Substitutions in a minibinder directed at UPF0146 protein OE_4661R

The starting design was a 70-residue helical minibinder, modelled with its first helix lying across a loop-rich surface of UPF0146 protein OE_4661R from Halobacterium salinarum. All structures and binding outcomes described here were computed, and none came from an assay.

Starting design: NPFAGLSPAEMRTLEDSFSWFKYLVYGLRRKTDLSDAQIAAIVEKELIHRFPRFDYELIKRFVEENISKQ

Target: MTQPPTVAAVLAAHSRVVEVGIGARPDVAAALAERGCAVTATDIEACTVPETVRFVRDDVTDPERAVYEAADAVYALRCPPELQRAVVDVAGAVGAACYLTTLGGEPVVVPVSERRTVASGALFVARDA

In helix 1, binder W20 lay among largely nonpolar target residues, and binder Y23 and Y26 both rested against target I44. Salt bridges flanked these rings, joining binder D16 to target R25 and R78, binder K22 to target E45, and binder R30 to target D59. From helix 2, binder R50 paired with target E82 and E106. Like charges also met, with binder R12 near target R25 and binder E46 near target E82. Each step below was built on, and compared with, the best design up to that point, called the reference.

Step 1 introduced D16E, lengthening the aspartate that paired with target R25 and R78. The substitution was predicted to weaken binding and was not kept. The glutamate retained both salt bridges, while binder R12 left target R25 and binder F21 and K22 gained contacts. Since the charge was unchanged, the extra methylene may have altered how the helix sat.

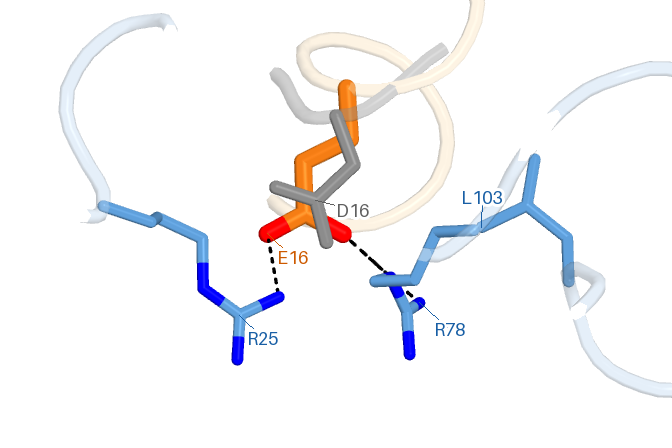
D16E is shown with the old side chain in gray, the new one in orange, and target R25, R78 and L103 in blue. These views use one predicted model apiece and draw its polar contacts as dashes; a bond that most other predictions lack is treated as absent in the text.

Step 2 made Y56P in helix 3, where the tyrosine had no consistent contact with the target. Predicted affinity rose, and the variant became the reference. The proline did not engage the target either, so contacts did not explain the gain. Proline restricts the backbone, and an effect on the binder's own fold was possible.

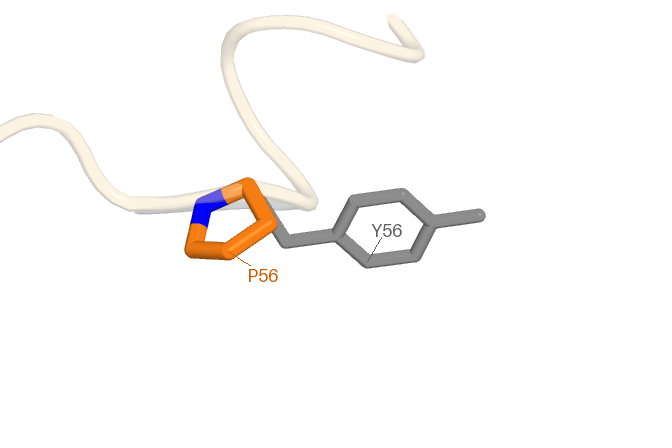
Y56P is shown, with no target residue near enough to draw.

Step 3 tested R30K in helix 1. In the current reference, the arginine only grazed target D59 and D62. The substitution was predicted to be neutral and was set aside. The lysine formed a salt bridge with target D62, and elsewhere binder F51 lost contact with target L103 as Y23 and Q70 gained contacts. These changes apparently cancelled out or mattered little.

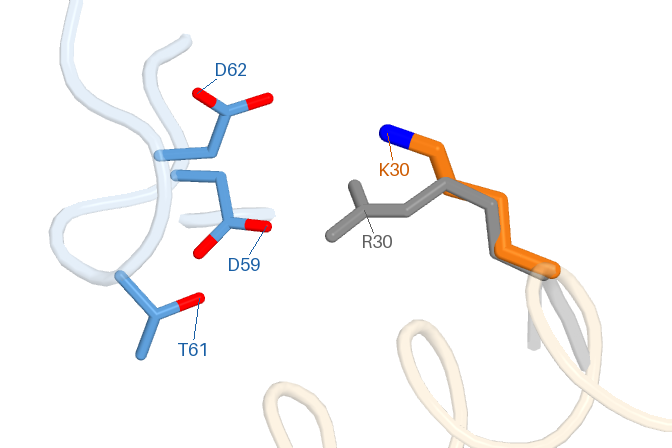
R30K is shown beside target D59, T61 and D62.

Step 4 replaced the same loosely engaged arginine through R30H. This variant was slightly superior by the score and was carried forward. The histidine made no lasting target contact, although binder Y26 now reached target R57. Taken with step 3, this suggested that a salt bridge from position 30 contributed little.

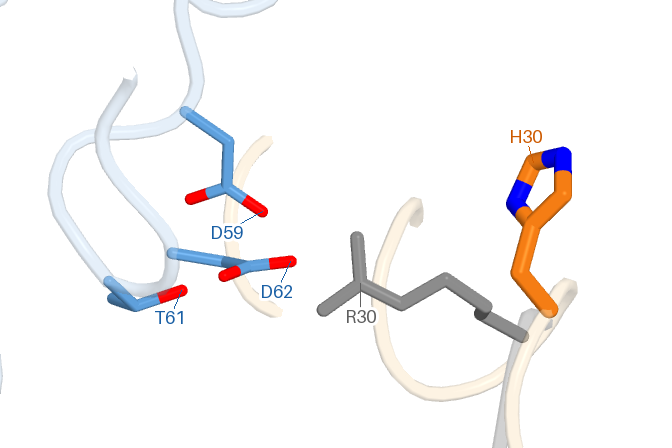
R30H is shown with target D59, T61 and D62.

Step 5 made W20V. The tryptophan lay against target V20, G21, A76, R78, C79, P80 and L83 and hydrogen-bonded to the backbone of target L77 and R78. The substitution was expected to reduce affinity greatly and was rejected. The binder could no longer be placed reliably on the target. Valine has neither the broad surface nor the hydrogen-bond donor of an indole ring, so this sequence had probably lost its anchor.

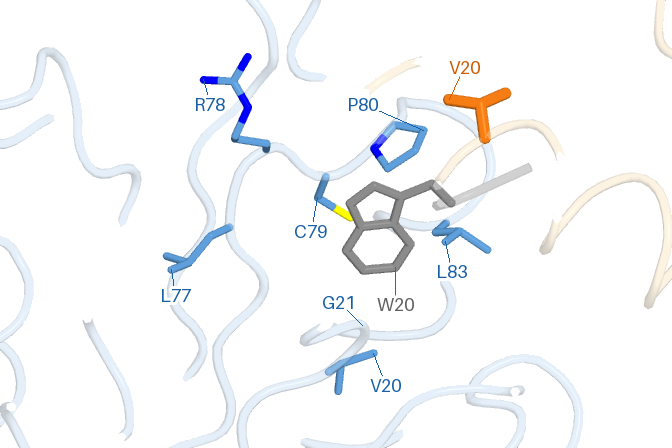
W20V is shown among target V20, G21, L77, R78, C79, P80 and L83.

Step 6 introduced K22N in helix 1, where the lysine lay along target E45 and formed a salt bridge with it. Predicted affinity fell sharply, and the lysine stayed. The asparagine only brushed target D43, I44 and E45. Binder Y23 gained hydrogen bonds to the target backbone and binder K31 paired with target D59, but these did not compensate. A short, neutral amide was probably a poor match for this acidic patch.

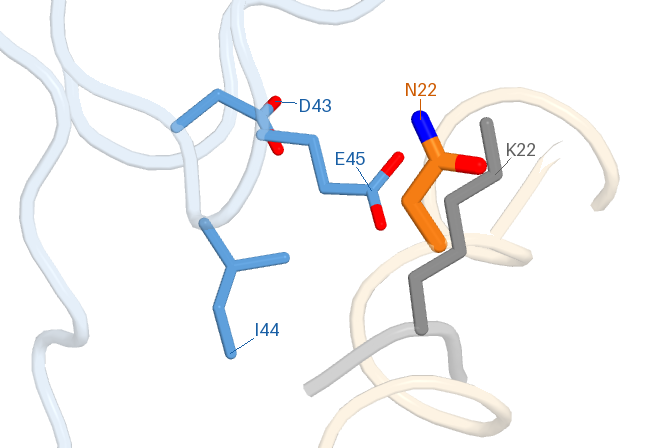
K22N is shown next to target D43, I44 and E45.

Step 7 combined R12E+F18A+S19T+H30K, all in helix 1. Binder R12 sat near the like charge of target R25, S19 lightly contacted target G23 and D43, and F18 and H30 had no regular target partners. The set was predicted to be strongly deleterious and was discarded. No dependable pose emerged, and the loss could not be assigned to any one substitution. Lysine at position 30 had been tolerated in step 3, making it a less likely cause.

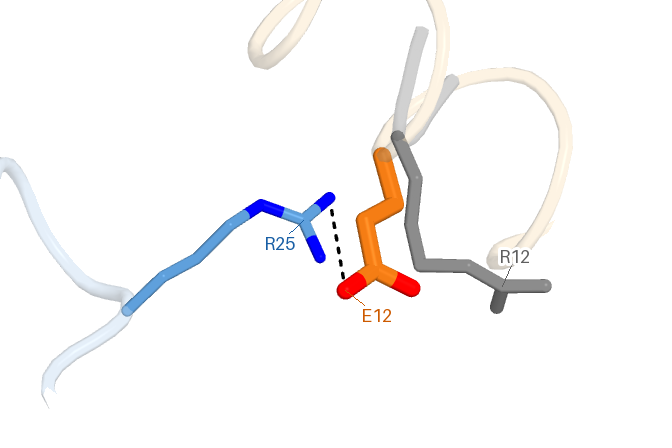
R12E is shown with target R25.

Step 8 combined G5N+A9E+S17I+W20V. Binder G5, in a loop, and A9, in helix 1, did not engage the target, S17 skimmed target L103, and W20 held its extensive contacts. The variant was far inferior by the score, and the reference stood. Its placement on the target was uncertain. Removal of the tryptophan was a plausible cause, given step 5, but the other substitutions were not tested separately.

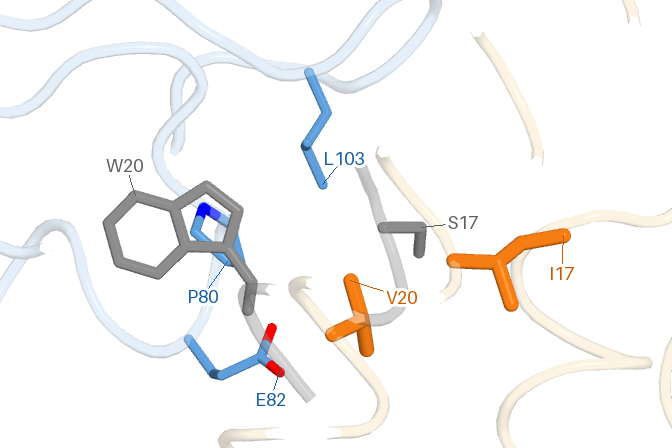
W20V and S17I are shown with target P80, E82 and L103, the old binder being laid onto the new pose.

Step 9 combined D16E+S17Y+K22R+Q70K. Binder D16 paired with target R25 and R78, and K22 with target E45, while S17 and the C-terminal Q70 made marginal contact with target L103 and E45, respectively. Together the substitutions were predicted to weaken binding severely, and none was retained. The model gave no trustworthy contacts to interpret. Both salt-bridging positions kept their charge but changed shape, which, along with the added bulk at position 17, may have spoiled the fit.

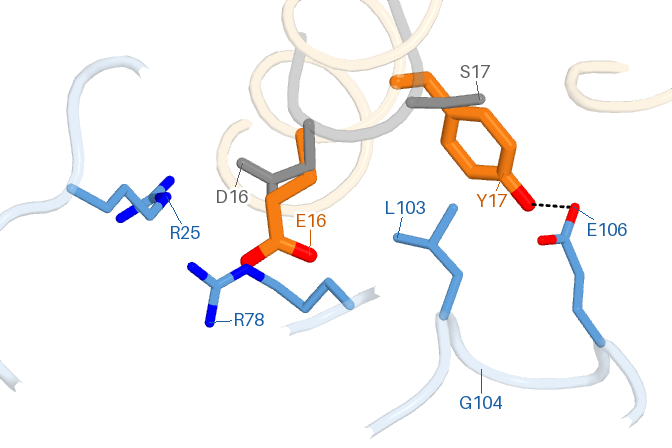
D16E and S17Y are shown with target R25, R78, L103, G104 and E106.

Step 10 applied D16E alone, now in a reference carrying Y56P+R30H, where the aspartate still bridged target R25 and R78. Predicted affinity fell steeply, and the aspartate was kept. Unlike in step 1, no reliable binding geometry was found. The two results suggested that this pose required the shorter acid, and that D16E could have been enough to account for step 9.

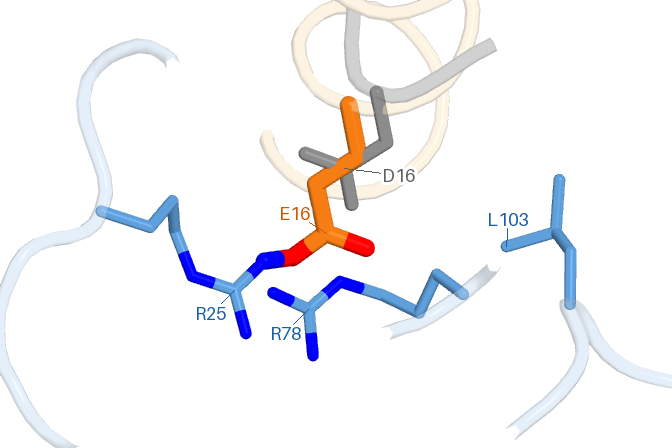
D16E is shown near target R25, R78 and L103.

Step 11 combined R12E+S17I+S19T+W20V. Binder R12 faced target R25, S17 grazed target L103, S19 grazed target G23 and D43, and W20 occupied its site beside target C79, P80 and L83. The combination was expected to enhance affinity and became the reference. The binder shifted on the target. Its E12 formed a salt bridge with target R78 and T19 settled against target P80, whereas V20 only brushed target L103 and I17 had no stable contact. Binder D16 gained a hydrogen bond to the backbone of target G104, K22 a salt bridge with target D43, and Y26 a hydrogen bond to target D59.

Each of these substitutions had appeared in a much poorer variant in step 7 or 8, so their effects evidently depended on context. Exchanging a repulsion for an ion pair while removing the bulky indole may have allowed the helix to sit in a new way, but no single substitution could be credited.

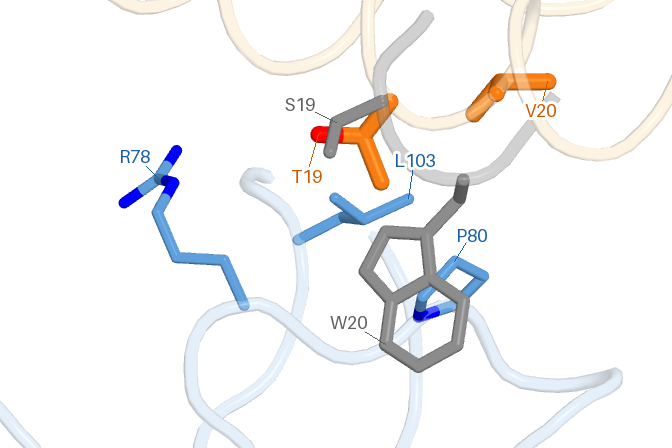
W20V and S19T are shown with target R78, P80 and L103, the old binder being laid onto the new pose.

Step 12 made L24A in helix 1, at a leucine with no persistent target contact. The substitution was predicted to be beneficial and was adopted. The alanine likewise had no target partner, leaving the gain unexplained by contacts. A smaller side chain may have adjusted the packing between the binder's helices.

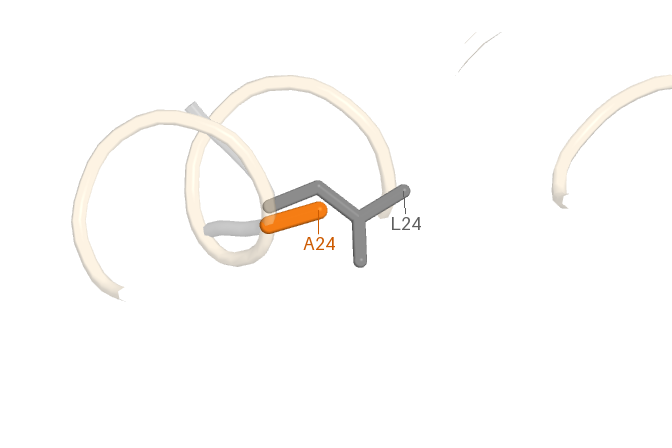
L24A is shown, with no target residue within drawing distance.

Step 13 tested E15Q in helix 1, where the glutamate formed a salt bridge with target R25. Predicted affinity was essentially unchanged, and the glutamate remained. The glutamine lay against the same arginine and hydrogen-bonded to it, suggesting that a neutral polar partner served about as well as a charged one.

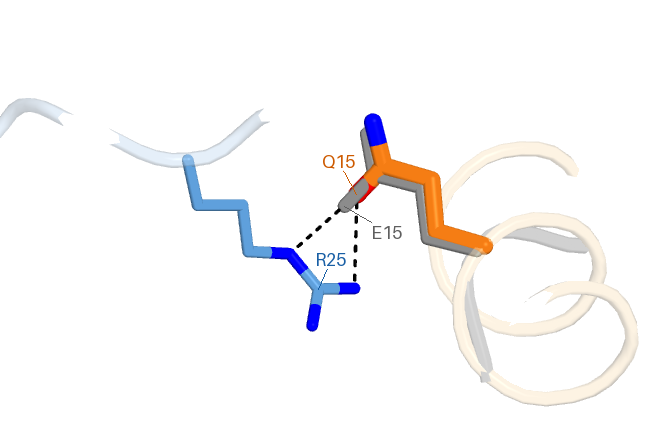
E15Q is shown beside target R25.

Step 14 introduced Y26R. The tyrosine rested on target I44 and D59 and hydrogen-bonded to the latter. The substitution was predicted to be neutral and was not carried forward. The arginine gave up target I44 but formed a salt bridge with target D59. Meanwhile, binder E12 switched from target R78 to R25, and binder D16 lost its bond to target G104. One set of interactions seemed to have been traded for another of similar value.

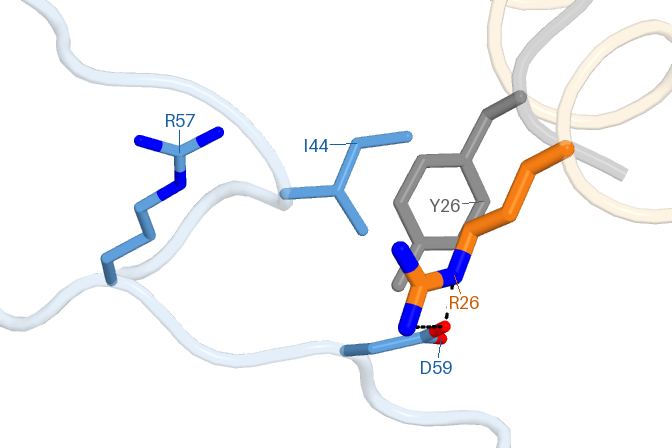
Y26R is shown with target I44, R57 and D59.

Step 15 made Y23V, at a tyrosine that contacted both target I44 and L83. The variant was inferior by the score and was dropped. The valine reached only target L83, and binder E12 lost its salt bridge with target R78, although T19 gained contact with target L103. Valine was probably too small to span the two nonpolar residues as the ring had.

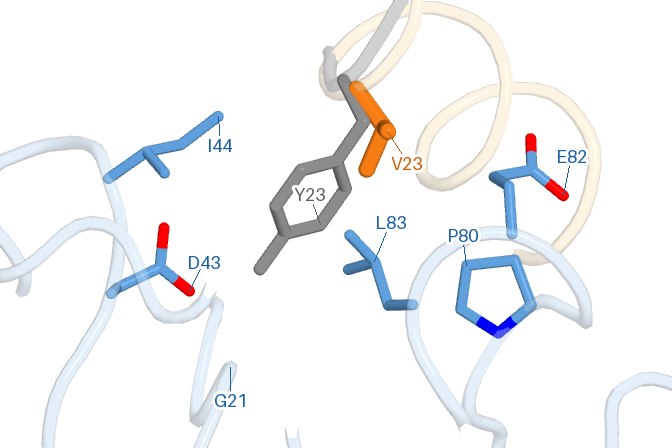
Y23V is shown among target G21, D43, I44, P80, E82 and L83.

The best design overall was that of step 12, which carried R12E+S17I+S19T+W20V+L24A+R30H+Y56P. It was far superior to the starting design by the score, and its interface was predicted with confidence.

Final design: NPFAGLSPAEMETLEDIFTVFKYAVYGLRHKTDLSDAQIAAIVEKELIHRFPRFDPELIKRFVEENISKQ

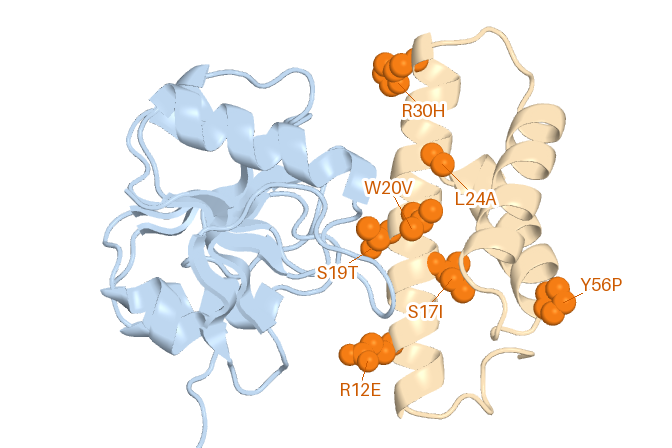
The final complex is shown with the target in pale blue, the binder in pale orange, and the side chains that differ from the start as orange spheres.

For this target, the predictions favored a helix with acidic residues toward target R25 and R78, followed by a basic residue toward target D43 and E45. Binder E12, E15 and D16 supplied the acids, with glutamine acceptable at position 15, and K22 supplied the base. Binder R50, which was never varied, paired with target E82 and E106. Nonpolar contact came from binder T19 on target P80 and from an aromatic ring at position 23 spanning target I44 and L83, while either tyrosine or arginine at position 26 could engage target D59. Away from direct contact, binder A24, P56 and, slightly, H30 were preferred.

The predictions disfavored a short neutral residue at position 22 and a longer acid at position 16, both tested only in the original pose, as well as a small side chain at position 23. They also disfavored removing W20 on its own: valine there was favored only together with E12, I17 and T19, in the shifted pose.